A minibinder against the mannose-6-phosphate isomerase type II C-terminal domain-containing protein of Candidatus Curtissbacteria

Target sequence, possibly a single domain of this protein: MSGFDTTPFTPLEVRKPWGKEIHLTPQGLPYMFKILYIDASKRISLQYHDQKKESWLLKSGRAKLIWQKEKGGKLVETVLEEGKVYTCEVGQQHRLQGITDCEIWEVSTPEIGTTIRVQDDWERKDETPDQRKLRDQGKLTFDN

Starting binder: SLQSEIQFGKAVLDILKDALENLKKIDGNIVPQLEAIIGMLKLMIQIMKEEIKEHPDNKELKENLKKTEEFLKEVEEYLKKVQ

In silico complex, binder last:
Amino acid sequence: MSGFDTTPFTPLEVRKPWGKEIHLTPQGLPYMFKILYIDASKRISLQYHDQKKESWLLKSGRAKLIWQKEKGGKLVETVLEEGKVYTCEVGQQHRLQGITDCEIWEVSTPEIGTTIRVQDDWERKDETPDQRKLRDQGKLTFDN
Amino acid sequence: SLQSEIQFGKAVLDILKDALENLKKIDGNIVPQLEAIIGMLKLMIQIMKEEIKEHPDNKELKENLKKTEEFLKEVEEYLKKVQ
């Protein structure tokens, strides 16, 4: 007979060249909550996910989103407004960029599949499933 | 702000709907993950009911509560089907 799991989860900090992510939920859940801290003038790679849908809310600071208007279409630039949510579908190219230091709340489907980087200021390779498993286990100190 | 909280709650519900559809595609035991979705929905409903007490004229909060309650029933019915 299973009991309820009462163990608290300690948020996981993942350093990135553009700032950091705080993972508020453990792996294994059907959803993920993160806080993104993006340093002023830094930008996340232009990327898409093959299995992950995600939504963002600007909590503080100023930021912009570069993303596809239509599947296979041109990139457009949107300055994030407080009180609005921006949702990126599976396969949709997107890039968040800090105008100032900013805090962005993210909710998404699980961290599964592959992030494909189209452009990256640090020329990083795409994260493989094996690399994701290592990061999820706390064995990778820097997320690609 | 209240507007930010309302819009984020809508995003969470949208993601949970996709999460259910993803689980339906999985071979194997999805009961614990369905229970996690149900638990999150119940928490959201509790929070929304408290927010409505503080903002009784906010129509969007009430609409979001109704949609969240409807989805909770859907997930609970699906859980019964797979148990």

Every structure and every effect on binding described here was computed rather than measured.

1. With M40F in the binder's second helix, binding was expected to decrease relative to the starting design. The methionine had rested against target Y31 and F33, and the phenylalanine reached the same pair, so the contacts did not explain the loss. A flexible chain may have fitted those rings better than another rigid ring. The starting sequence remained the working design.

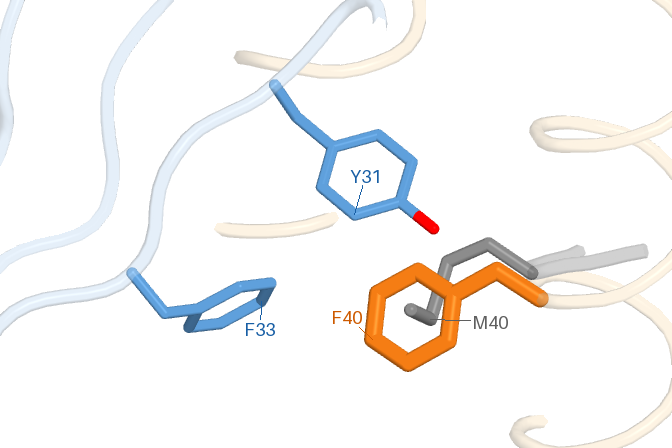
M40F beside target Y31 and F33, with the old side chain in gray, the new one in orange and target residues in blue. The close-ups each come from a single predicted structure, whose polar contacts are dashed; the text counts only contacts that most of the models share.

2. The first helix was altered by S4N+F8V+N22D, and the binder's predicted grip loosened greatly. Binder S4 had touched target L57 and hydrogen-bonded to the G83 backbone, while binder F8 had lain against target F33, L57, W105, E106 and V107. Binder N22 had only grazed target T109. The variant could not be placed reliably on the target, and this round alone could not divide the blame.

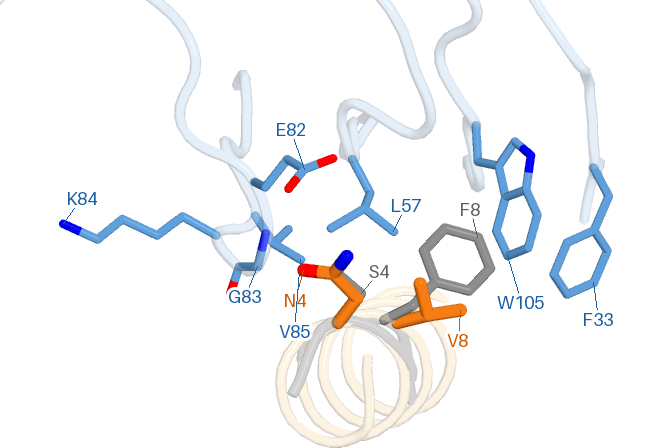
F8V and S4N laid onto the working design's pose, near target F33, L57, G83 and W105.

3. As I read the prediction, S4P was a loss for binding. Proline, near the start of the first helix, only brushed target L57 and made no hydrogen bond to the G83 backbone. It has neither a hydroxyl nor a backbone NH to donate, which, together with the poorer packing, probably accounted for the result.

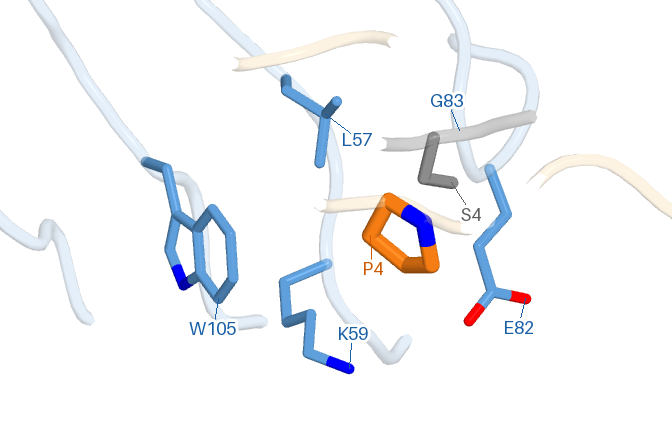
S4P with target L57, E82 and G83.

4. A11M likely made the binder much looser than the working design, according to the modelling. The small alanine in the first helix had touched target V85. Methionine kept that contact and also reached target S55, W56, L57, E106 and V107. However, binder S4 lost its hold on target L57 and G83, and binder V12 came away from target V107. My inference was that the longer side chain propped the helix out of its seat, so its extra contacts came at the expense of the overall fit.

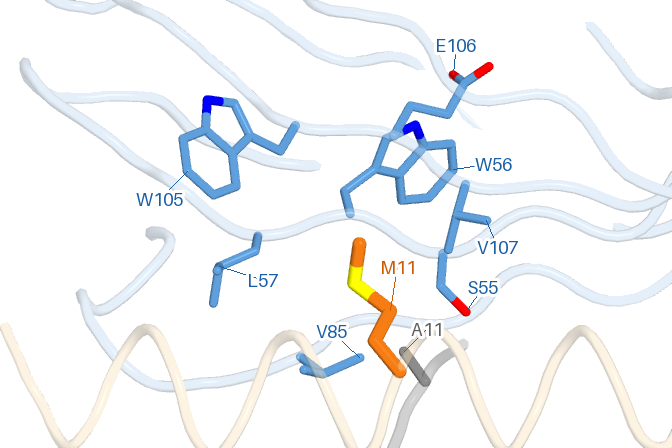
A11M among target S55, W56, L57, V85 and V107.

5. When the binder underwent F8V alone, its complex was predicted to form far less readily. No dependable binding position emerged. The phenylalanine ring had spanned a largely hydrophobic patch on the target's strands, including F33, L57, W105 and V107, and valine was presumably too short to cover it. This substitution could have accounted for the collapse in round 2, although that did not show its companions there to be harmless.

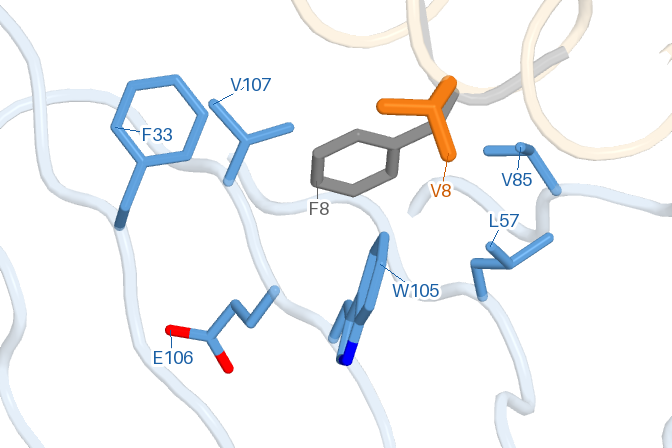
F8V laid onto the working design's pose, facing target F33, L57, W105 and V107.

6. With S4M+A19D+Q46V in the binder, computed binding went down sharply, and the variant's placement became uncertain. Methionine removed the hydroxyl at binder position 4, beside target G83. Aspartate put a charge where binder A19 had met the nonpolar ring of target P30. Either could have been costly, but neither was isolated. Binder Q46, in the second helix, had made no lasting contact with the target.

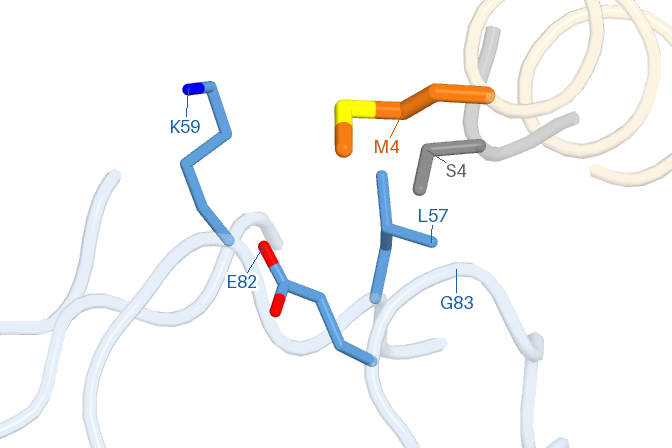
S4M near target L57, K59, E82 and G83.

7. Once L23F+I37L+M40L was introduced, binding was expected to fall far below that of the working design. Binder L23, in the first helix, had skimmed target P30. In the second helix, I37 had leaned on that same proline and M40 on target Y31 and F33. All the replacements were hydrophobic, which suggested a problem of shape, though there was no trustworthy model of the complex in which to check.

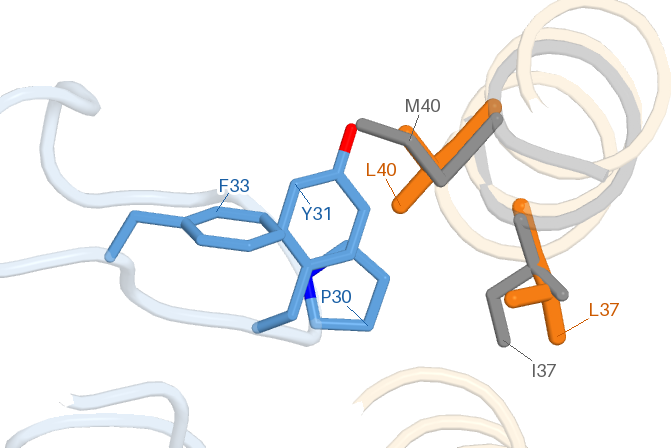
M40L and I37L laid onto the working design's pose, beside target P30, Y31 and F33.

8. The binder was altered by A19S in the first helix, and its modelled grip tightened. Serine kept the alanine's contact with target P30 and added a hydrogen bond to that residue's backbone. Loops often leave backbone groups free for a partner, and a small hydroxyl apparently reached this one without crowding it. The gain came even though binder S4 lost its hydrogen bond to target G83. A19S was carried into the working design.

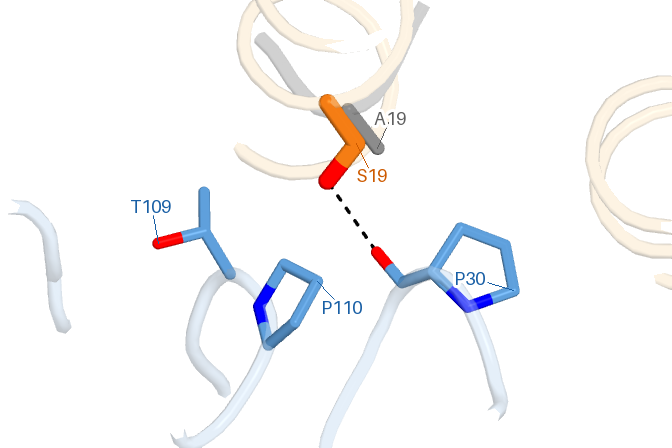
A19S with target P30, T109 and P110.

9. On the computed evidence, I saw D18G as a large loss for binding. The aspartate had both lain against target K53 and formed a salt bridge with it, whereas glycine merely grazed target T109. Removing a negative charge from near target E89 evidently did not compensate. Glycine's flexibility may also have weakened the first helix.

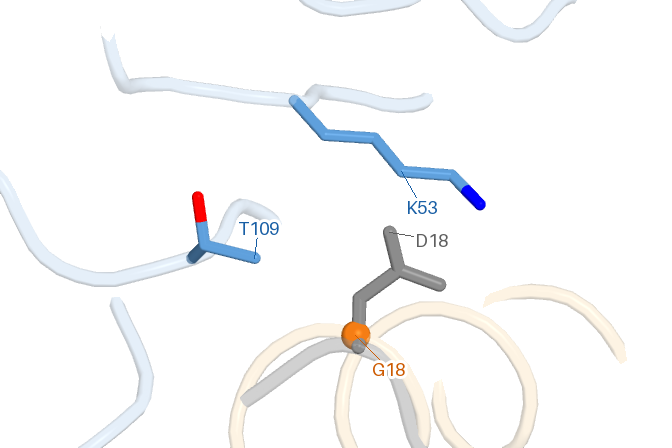
D18G beside target K53 and T109.

10. D14S+M40F+M48L was predicted to make a far looser binder than the working design. In the first helix, the salt bridge from D14 to target K53 gave way to a faint touch from serine. Binder F40 still met target Y31 and F33, and binder position 48 had no consistent contact before or after. Elsewhere, binder S4 regained its bond to target G83, binder Q33 settled against target P30, and binder D18 was no longer close to target E89. The missing salt bridge was a plausible cause, but M40F had already done harm by itself.

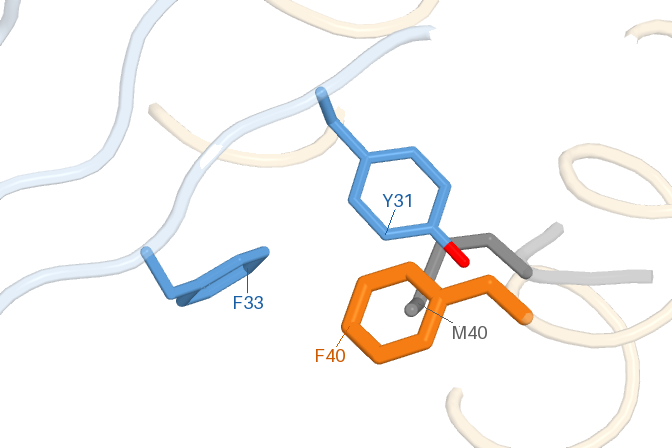
M40F against target Y31 and F33.

11. After the binder underwent Q33V, the complex was expected to form much less readily. In the working design at that stage, this second-helix glutamine hydrogen-bonded to the backbone of target G28. Valine's side chain cannot make that bond, and its branching suits helices poorly. Either might have mattered, but the variant gave no reliable bound structure to inspect.

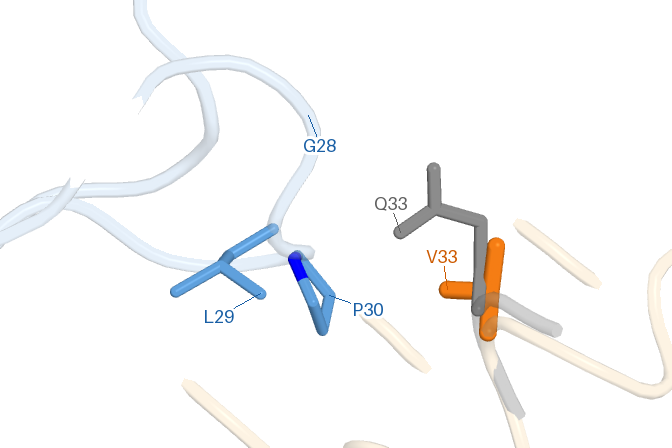
Q33V next to target G28, L29 and P30.

12. With I15V made in the first helix, predicted binding went down. Valine retained the isoleucine's contacts with target V107, S108 and T109 but no longer reached K53. The side chains differ by just one carbon, so that extra reach toward the lysine seemed to be useful.

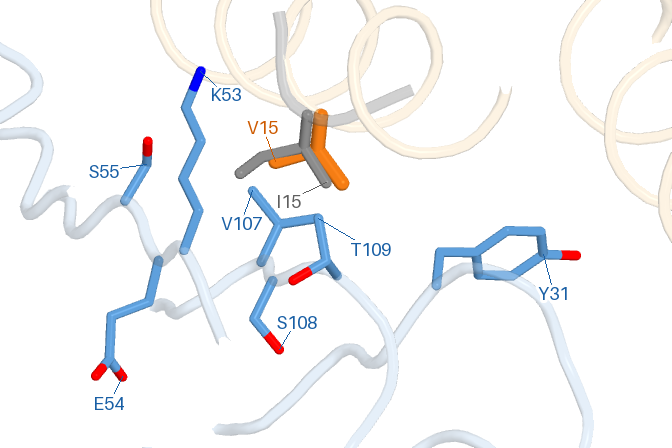
I15V among target K53, V107, S108 and T109.

13. For the Q3N+N22R+E35R variant, binding was expected to increase relative to the working design. Binder Q3 had hardly met target G83, whereas asparagine hydrogen-bonded to its backbone. Toward the other end of the first helix, N22 had only brushed target T109, whereas the long arginine lay against it and hydrogen-bonded to the backbone of target Q51. Binder D18 also gained contact with target T109 and was no longer near the like charge of E89. Position 35, in the second helix, had no steady partner on the target either way. The new bonds may have secured both ends of the first helix, but no substitution could be credited alone. All three entered the working design.

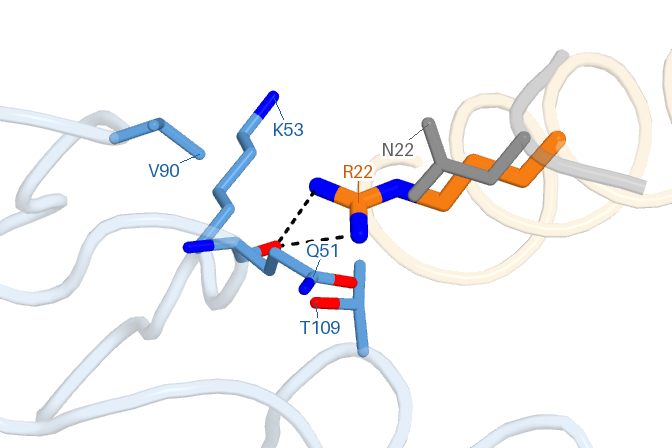
N22R with target Q51, K53, V90 and T109.

14. The binder was altered by N3D+I15K+M40A, and its computed grip slackened severely, leaving no convincing placement. A charged aspartate could not donate the hydrogen bond that asparagine had offered target G83. Lysine brought a positive charge to where binder I15 had nestled against target K53 and V107, and alanine removed most of the side chain that had covered target Y31 and F33. Each was a reasonable suspect, and their effects could not be separated.

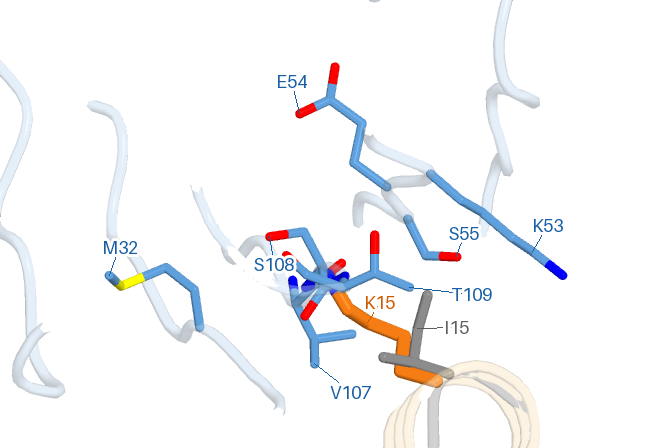
I15K laid onto the working design's pose, near target K53, V107, S108 and T109.

15. L16M likely left the binder neither tighter nor looser, going by the prediction. Leucine and methionine both rested on target Y31 from the first helix, so a hydrophobic chain of similar size appeared to serve about equally well. The working design kept leucine.

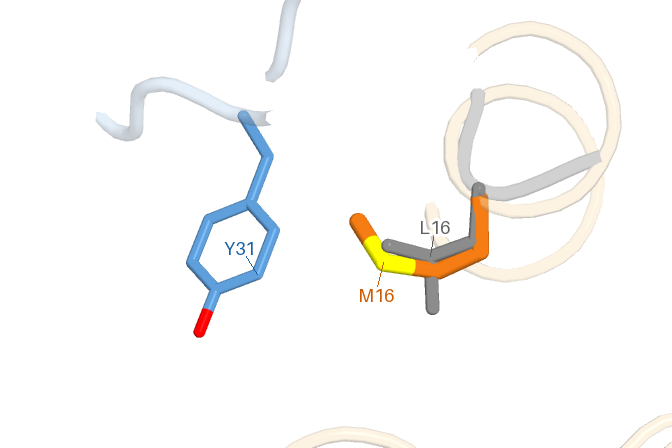
L16M beside target Y31.

16. When the binder underwent I37L, the complex was modelled to form about as readily as before. Leucine met target P30 from the second helix, as isoleucine had, and the substitution was not adopted. This suggested that the loss in round 7 had come from L23F, M40L or the combination, although the working design had changed since then.

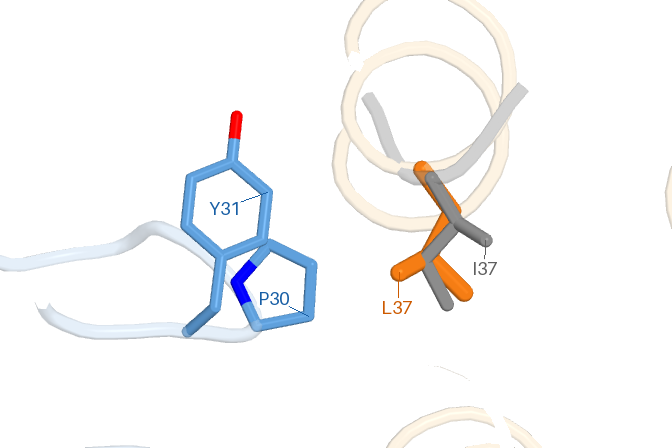
I37L beside target P30 and Y31.

The best design overall carried Q3N+A19S+N22R+E35R, from rounds 8 and 13. It was predicted to bind far better than the starting design, and its interface was modelled with confidence.

Final binder: SLNSEIQFGKAVLDILKDSLERLKKIDGNIVPQLRAIIGMLKLMIQIMKEEIKEHPDNKELKENLKKTEEFLKEVEEYLKKVQ

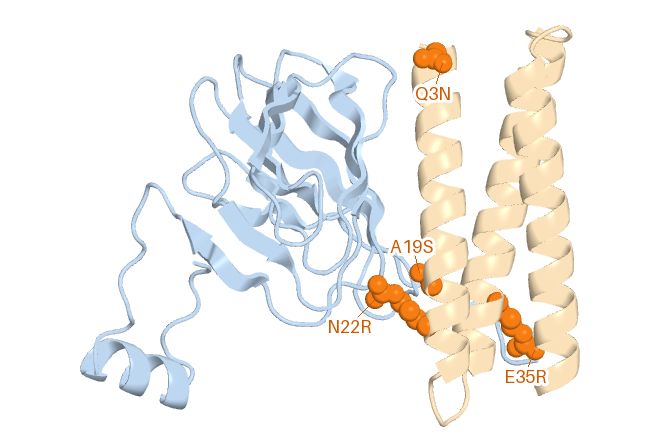
The whole final complex, with the target in pale blue, the binder in pale orange and the side chains that differ from the start as orange spheres.

The predictions favored a first helix with a closely fitted hydrophobic face against the target's strands. That meant a large aromatic F8 over target F33, L57 and W105, a small A11 against target V85, V12 on target F33 and V107, and I15 long enough to reach target K53. Around this core they favored acidic D14 and D18 paired with that lysine, along with hydrogen bonds to the backbone of the target's loops. Binder S19 to target P30 was supported on its own, while binder N3 and R22, bonding to target G83 and Q51, were supported only as part of a group. Near target P30, Y31 and F33, the binder did best with polar Q33 and flexible M40, and it tolerated similar hydrophobic residues at positions 16 and 37.

The predictions argued against shrinking binder F8 or I15, enlarging A11, and placing proline at 4, glycine at 18, valine at 33 or phenylalanine at 40. Charges at 15 or 19 and removal of the acid at 14 also looked risky, though those were tried only alongside other substitutions.